The starting design is an antibody Fv modelled against a GIY-YIG nuclease family protein from Cytobacillus, with VH over a target helix and VL at a neighbouring acidic patch. All structures and effects on binding here are computed predictions, not measurements.

Target sequence: MKPDRKKELKQQYKEMKTYYGVIRIKNESNGKKFIDAVPNVKNRWLTSKMTLNDGRHMNKELQEDWHKYGEDVFSYEVLWRKDKSEINDMKFELQKKRKEWILKEEAYDDKGYHHKPEE

Starting design: VH: QVQLVQSGAEVKKPGSSVKVSCKASGYIFTDAFMNWVRQAPGQGLEYLGIIFQEEDIANYNEKFKGRVTITADKSTSTAYMELSSLRSEDTAVYYCARTDQVIREISTGLDVWGQGTMVTVSS VL: DVVMTQSPLSLPVTLGQPASISCRSSQSLVDGNGNTSLYWFQQRPGQSPRRLIYQVSNRASGVPDRFSGSGSGTDFTLKISRVEAEDVGVYYCMQTRYTLPTFGQGTKLEIK

A model of the two together, with the target as the first chain:
């Protein structure tokens, strides 16, 4: 591997490891959305699918719809991400971002897999 | 340098089990997934299953009807595939292959392969 | 399951001539975000498979530019612009639109 390519790969790896963010899983057959804030966005879709296939997902309603509709009706997007190194309290930041994006995406009640968060 | 080194060839009797190991080096083992693929003599590639080492979550090809178990040992950076109730048609080369955990599609699956492990099932 | 069908299964080619391998899936490989998870692998005689192409048309690191991938939806093509001796082997397409991949049957490329 050439030296400048090796340096590029190291920088890319570093950046991937330091991003937290917000992801969305959407049931395209009924429009319902699942939102989560995660400390690492790297390959979150694949880990989410494997968890749902294994029946171990924490959101019961999403788990039920995954079983009912099957994998092929769902889509995935990283809605937002940011450098992890800028954050002092990651747990608080994730709770805040999850709430913000559930509200922004209207991912609750009949439109999503969440209950509407309090203001 | 990323490497996957598999355990040696095995000869097994029908009805027994085989456990193939795949030792990873050159990357952070828990940042990736390990796939298992087999190839019968003169045949194509057949997918067996995948594990996410960090959370110990595995998914399997339903064709094998619970005969395959895929596990990982984080302390030794080693993945395992165990196939039970062996039959002659399970004679194949068994490969491990990595899926690196990435944000974008730069490296999304089966980017590094082990050397293969020949498993012969003979009566 | 998604069935991947390759054509031809055997492909004799004269050195320096182009080669083309077709792969068809039984279902669309396009996900809800417009990504198409179709891969090509090369297996030289006596070796493990190696990845050539990811996501339809992107060459993996170290793959010569004489290899190209194209296609959409359910129909995909791997092309080799000028076949060299080291290109002998079996070529597989694979889909990962779903969690568990499936492979095509393989196309054996041989030099006439």
């Amino acid at each position: 591997m050439k030296p400048d390519r090796k340096k590029e790969l190291k920088q890319q790896y570093k950046e991937m490891k330091t991003y937290y963010g917000v992801i969305r899983i959407k049931n395209e057959s009924n429009g319902k959305k699942f939102i989560d804030a995660v400390p690492n966005v790297k390959n979150r879709w694949l880990t989410s699918k494997m968890t749902l296939n294994d029946g171990r997902h924490m959101n019961k309603e999403l788990q039920e719809d995954w079983h009912k509709y099957g994998e092929d009706v769902f889509s995935y997007e990283v809605l937002w991400r940011k450098d992890k190194s800028e954050i002092n309290d990651m747990k608080f930041e994730l709770q805040k971002k999850r709430k913000e994006w559930i509200l922004k995406e209207e991912a609750y009640d009949d439109k999503g897999y969440h209950h509407k968060p309090e203001e | 340098q990323v490497q996957l080194v598999q355990s040696g060839a095995e000869v097994k009797k029908p009805g027994s089990s085989v456990k193939v190991s795949c030792k990873a080096s050159g990357y952070i083992f828990t940042d990736a997934f390990m796939n298992w693929v087999r190839q019968a003599p003169g045949q194509g590639l057949e997918y067996l299953g995948i594990i996410f080492q960090e959370e110990d979550i595995a998914n399997y090809n339903e064709k094998f009807k619970g005969r395959v178990t895929i596990t990982a040992d984080k302390s030794t950076s080693t993945a395992y595939m165990e196939l039970s109730s062996l039959r002659s048609e399970d004679t194949a080369v068994y490969y491990c292959a990595r899926t690196d955990q990435v944000i974008r599609e730069i490296s999304t699956g089966l980017d590094v392969w082990g050397q293969g492990t020949m498993v012969t099932v003979s009566s | 399951d998604v069935v991947m069908t390759q054509s031809p299964l055997s492909l004799p080619v004269t050195l320096g001539q182009p080669a083309s391998i077709s792969c068809r899936s039984s279902q669309s490989l396009v996900d809800g975000n417009g990504n198409t998870s179709l891969y090509w692998f090369q297996q030289r005689p006596g070796q493990s498979p190696r990845r050539l192409i990811y996501q339809v048309s992107n060459r993996a690191s170290g793959v010569p530019d004489r290899f190209s991938g194209s296609g959409s939806g359910t129909d995909f093509t791997l092309k080799i612009s000028r076949v060299e001796a080291e290109d002998v082997g079996v070529y597989y397409c694979m889909q990962t639109r779903y969690t568990l991949p499936t492979f095509g049957q393989g196309t054996k490329l041989e030099i006439k």

Numbering is sequential along each chain, and residues without a VH or VL label belong to the target. VH Phe33, VH Ile50, VH Phe52, VH Ile57 and VH Asn59 gather around Met50, while VL CDR3 meets Glu71 and Asp72. Each design is made from and compared with the template, the best design so far.

## VL Y98F

VL Tyr98 rests against Glu71 and Asp72. What happens when VL Y98F removes its hydroxyl?

Predicted affinity is about the same, and the template stays. Phenylalanine meets the same residues, suggesting that the hydroxyl adds little here.

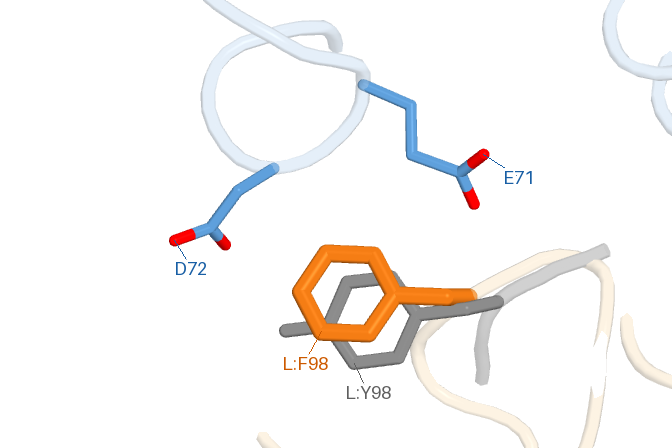
VL Y98F beside Glu71 and Asp72, with the old side chain gray, the new one orange and target residues blue. Dashes in these pictures mark polar contacts in a single prediction; the text counts only contacts that most of the models share.

## VH F52M

VH Phe52 lies against Thr47 and Met50 on the helix. How does VH F52M, which swaps the ring for a flexible chain, fare?

This design is predicted to bind far more weakly and cannot be placed reliably on the target. Methionine is also hydrophobic, so the ring's flat, rigid shape may be what counts.

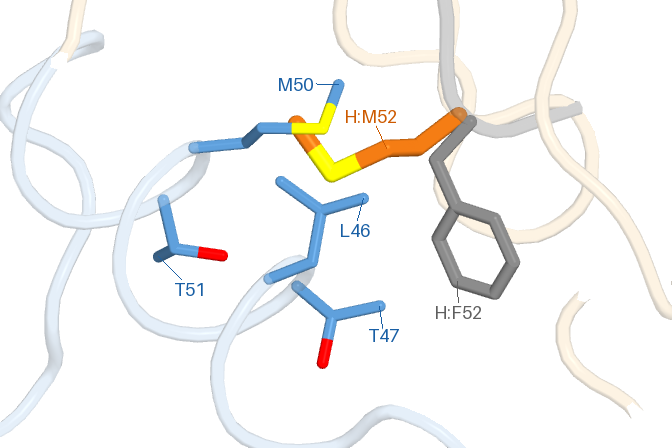
VH F52M laid onto the template's pose, with Leu46, Thr47, Met50 and Thr51.

## VH A58T + VL G32P

VH Ala58 grazes Met50 and Asp54, and VL Gly32 just reaches Ser75. What does VH A58T + VL G32P do?

The pair is expected to enhance affinity, and both changes enter the template. VH Thr58 remains marginal, while VL Pro32 settles against Glu28, Phe74 and Ser75. VH Phe52 loses its contact with Met50. Proline may add surface and stiffen VL CDR1, but neither change is tested alone.

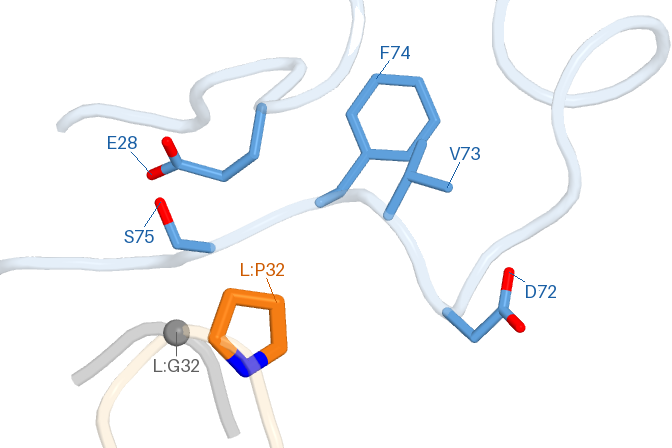
VL G32P with Glu28, Asp72, Val73, Phe74 and Ser75.

## VH Q101D

In this template, VH Gln101 in CDR3 contacts Asn43 and Leu46. What follows from the shorter, acidic side chain of VH Q101D?

The design is predicted to bind more tightly and becomes the template. Aspartate only skims Lys42 and Asn43, so direct contacts do not explain the gain. Attraction to the positive charge of Lys42 is one possibility.

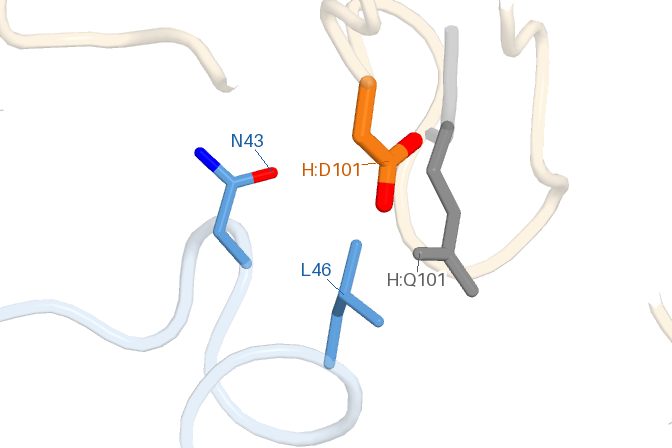
VH Q101D with Asn43 and Leu46.

## VH F52V

VH Phe52 now leans on Thr47. What if VH F52V puts a small, branched side chain there?

A large drop in affinity is expected, and the binding arrangement becomes uncertain. Since neither valine nor methionine substitutes for the ring, hydrophobicity alone seems insufficient.

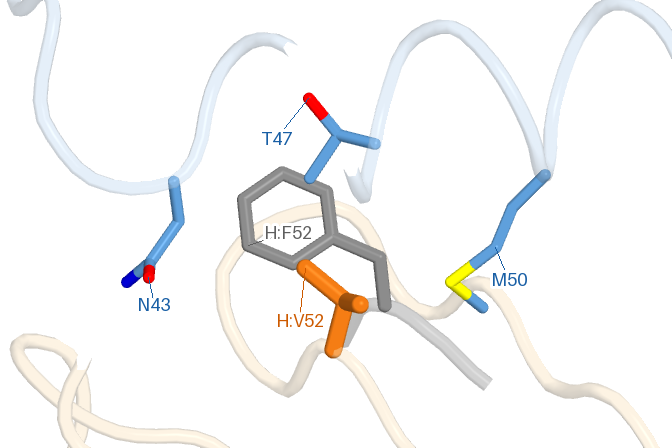
VH F52V with Asn43, Thr47 and Met50.

## VH V102D

VH Val102 has no consistent target contact in the template. How does another acid in this loop, VH V102D, affect binding?

Expected affinity hardly moves, so the change is not kept. Aspartate brushes Met16 and Lys42, while VH Asp31 gains a backbone hydrogen bond to Lys42 and VH Phe52 reaches Asn43. The position appears peripheral enough to take either residue.

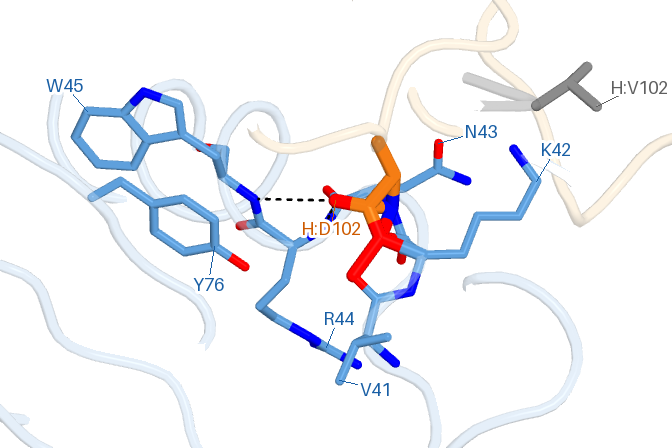
VH V102D, with the old binder laid onto the new pose, near Val41 through Trp45 and Tyr76.

## VH F33V + VL R97Y

VH Phe33 sits among Asn43, Leu46, Thr47 and Met50, while VL Arg97 touches Asp72 and hydrogen-bonds to its backbone. What comes of VH F33V + VL R97Y?

Together they are expected to reduce affinity sharply, leaving no dependable model of the complex. Valine probably covers less of the helix, and tyrosine removes a positive charge beside an acid. Either or both could be responsible.

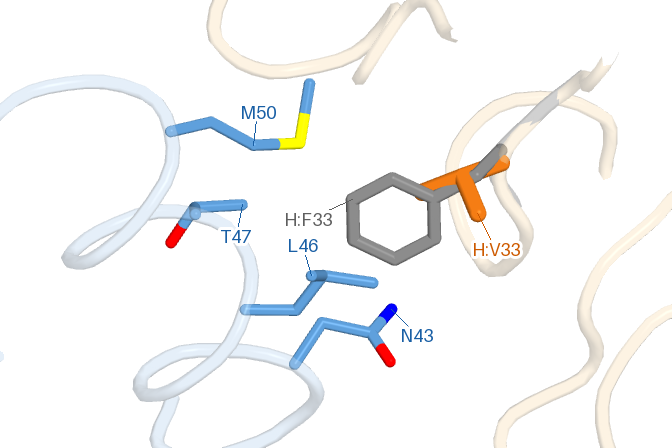
VH F33V laid onto the template's pose, with Asn43, Leu46, Thr47 and Met50.

## VH R104V

VH Arg104 lies against Val78. What does shortening it to a nonpolar residue with VH R104V do?

Predicted binding is essentially unchanged, and the template keeps arginine. Valine finds no lasting contact, while VH Asp31 gains a salt bridge with Lys17. The Val78 contact may be worth little, or its loss may be offset.

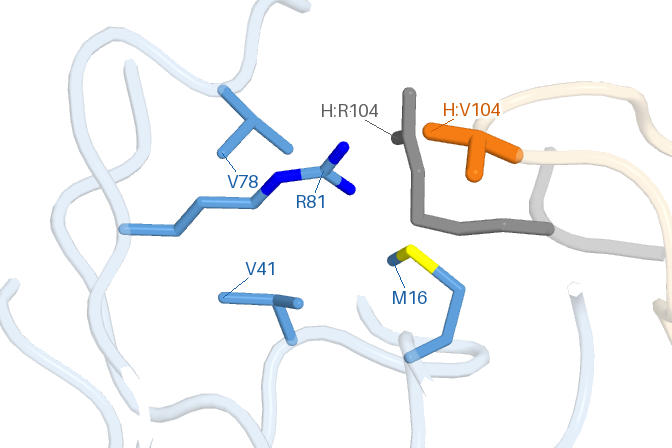
VH R104V with Met16, Val41, Val78 and Arg81.

## VL T99D

VL Thr99 hydrogen-bonds to Asn53 and Glu71, and its backbone also bonds to Glu71. How does VL T99D compare?

Much weaker binding is predicted, with no trustworthy placement on the target. Aspartate lacks threonine's donor hydroxyl and would bring negative charge close to Glu71, a likely source of repulsion.

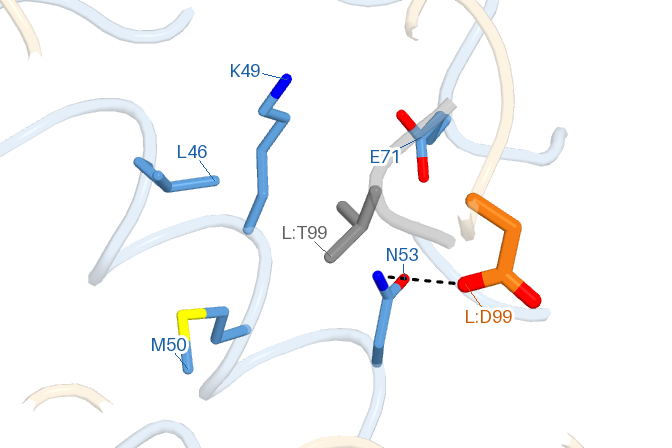
VL T99D with Leu46, Lys49, Met50, Asn53 and Glu71.

## VH I51W

VH Ile51 makes only glancing contact with Met50. What is the effect of adding bulk with VH I51W?

The change is expected to reduce affinity greatly, and the modelled complex is unreliable. So light a contact does not explain the loss. Tryptophan may instead crowd the antibody's interior and displace VH CDR2.

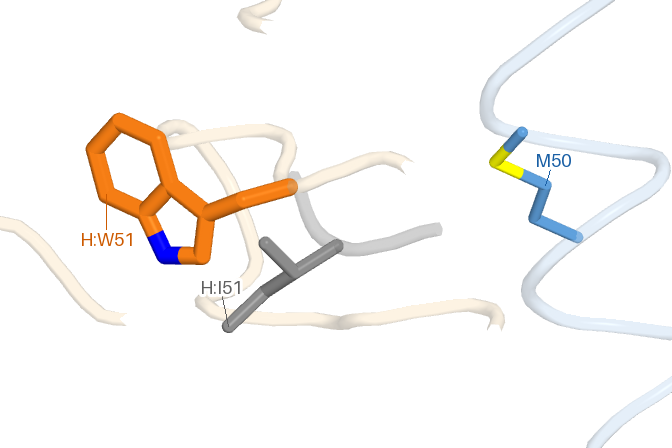
VH I51W with Met50.

## VH D101N + VH I103V

VH Asp101 skims Lys42 and Asn43, and VH Ile103 has no regular partner in the template. Where does VH D101N + VH I103V lead?

This design is predicted to bind more weakly, even though VH Asn101 and VH Val103 form backbone hydrogen bonds to Asn43 and Glu15, respectively. A preference for negative charge at VH position 101 would fit both the glutamine and asparagine results, but the valine may also contribute.

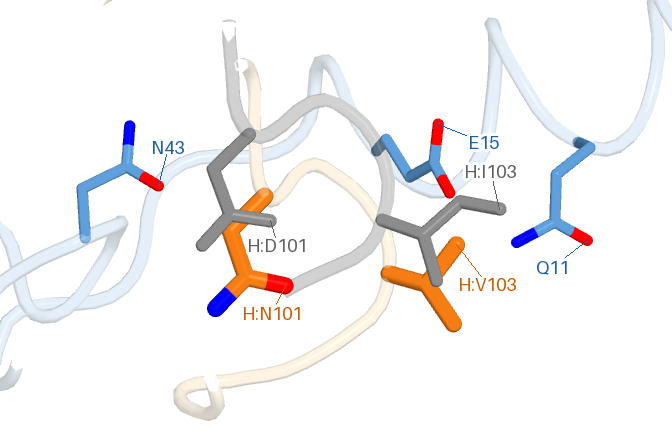
VH D101N + VH I103V with Gln11, Glu15 and Asn43.

## VH N59I

VH Asn59 touches Met50 and hydrogen-bonds to its backbone and to Asn53. What happens when VH N59I makes this position hydrophobic?

Expected affinity falls steeply, and no clear binding arrangement emerges. Isoleucine's side chain cannot form those hydrogen bonds, which probably help align VH with the helix.

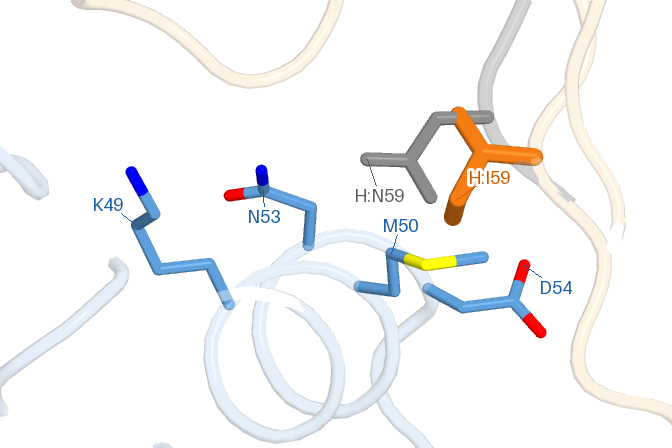
VH N59I with Lys49, Met50, Asn53 and Asp54.

## VH F33H + VL R97H

VH Phe33 still meets Asn43, Leu46, Thr47 and Met50, and VL Arg97 still bonds to the Asp72 backbone. What about histidine at both, VH F33H + VL R97H?

The design is predicted to bind much more weakly, and its placement is doubtful. Histidine is more polar than phenylalanine, shorter than arginine and mostly neutral. As with valine and tyrosine, lost hydrophobic cover or lost charge could be the cause.

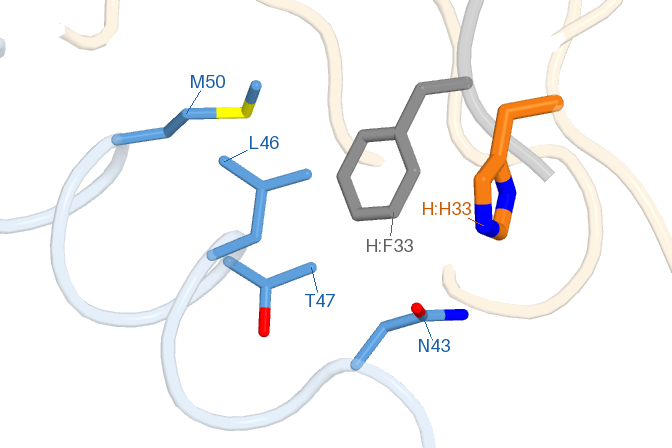
VH F33H with Asn43, Leu46, Thr47 and Met50.

## VL Y98R

VL Tyr98 lies along Glu71 and Asp72 and now hydrogen-bonds to the latter. What does VL Y98R bring?

It is expected to enhance affinity and joins the template. Arginine keeps both neighbours and forms a salt bridge with Asp72. That acid also gains a salt bridge from VL Arg97 and a hydrogen bond from VL Gln27, while VL Pro32 loses Phe74. Since phenylalanine makes little difference here, positive charge is the likely benefit.

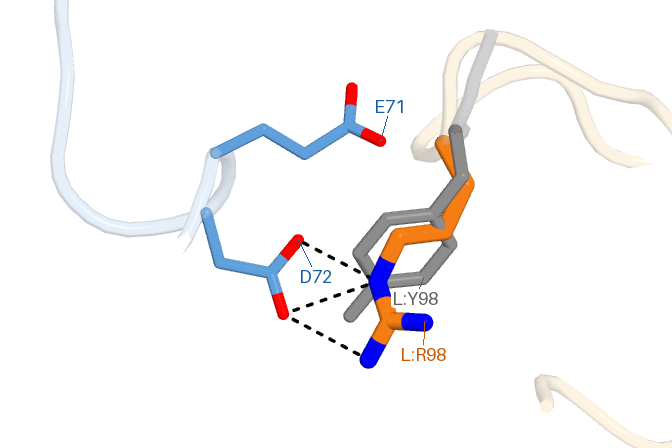
VL Y98R with Glu71 and Asp72.

## What does this target want from a binder?

The best design overall carries VH A58T + VH Q101D + VL G32P + VL Y98R and is predicted to bind far more tightly than the start, with a confidently modelled interface.

Its sequence: VH: QVQLVQSGAEVKKPGSSVKVSCKASGYIFTDAFMNWVRQAPGQGLEYLGIIFQEEDITNYNEKFKGRVTITADKSTSTAYMELSSLRSEDTAVYYCARTDDVIREISTGLDVWGQGTMVTVSS VL: DVVMTQSPLSLPVTLGQPASISCRSSQSLVDPNGNTSLYWFQQRPGQSPRRLIYQVSNRASGVPDRFSGSGSGTDFTLKISRVEAEDVGVYYCMQTRRTLPTFGQGTKLEIK

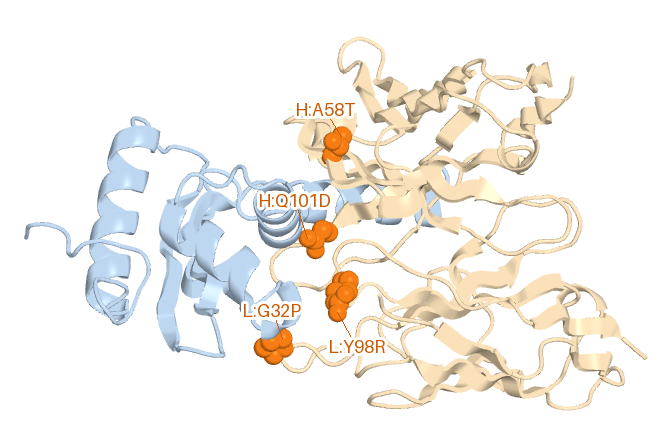
The final complex, with the target pale blue, the binder pale orange and side chains that differ from the start as orange spheres.

The predictions favor hydrophobic cover over the helix at Thr47 and Met50, with phenylalanine at VH position 52 and probably at VH position 33, which is only changed alongside VL Arg97. Beside that cover, they favor the compact hydrogen-bonding side chains of VH Asn59 and VL Thr99, both reaching Asn53.

They also favor complementary charge: VL Arg98 and probably VL Arg97 at Asp72, and VH Asp101 near Lys42, although the final salt bridge to that lysine comes from VH Asp100. VL Pro32 and VH Thr58 are supported as a pair, while VH positions 102 and 104 tolerate the changes tried.

The predictions argue against removing the ring at VH position 52, adding bulk at VH position 51, making VH position 59 nonpolar, or setting an acid against Glu71 at VL position 99.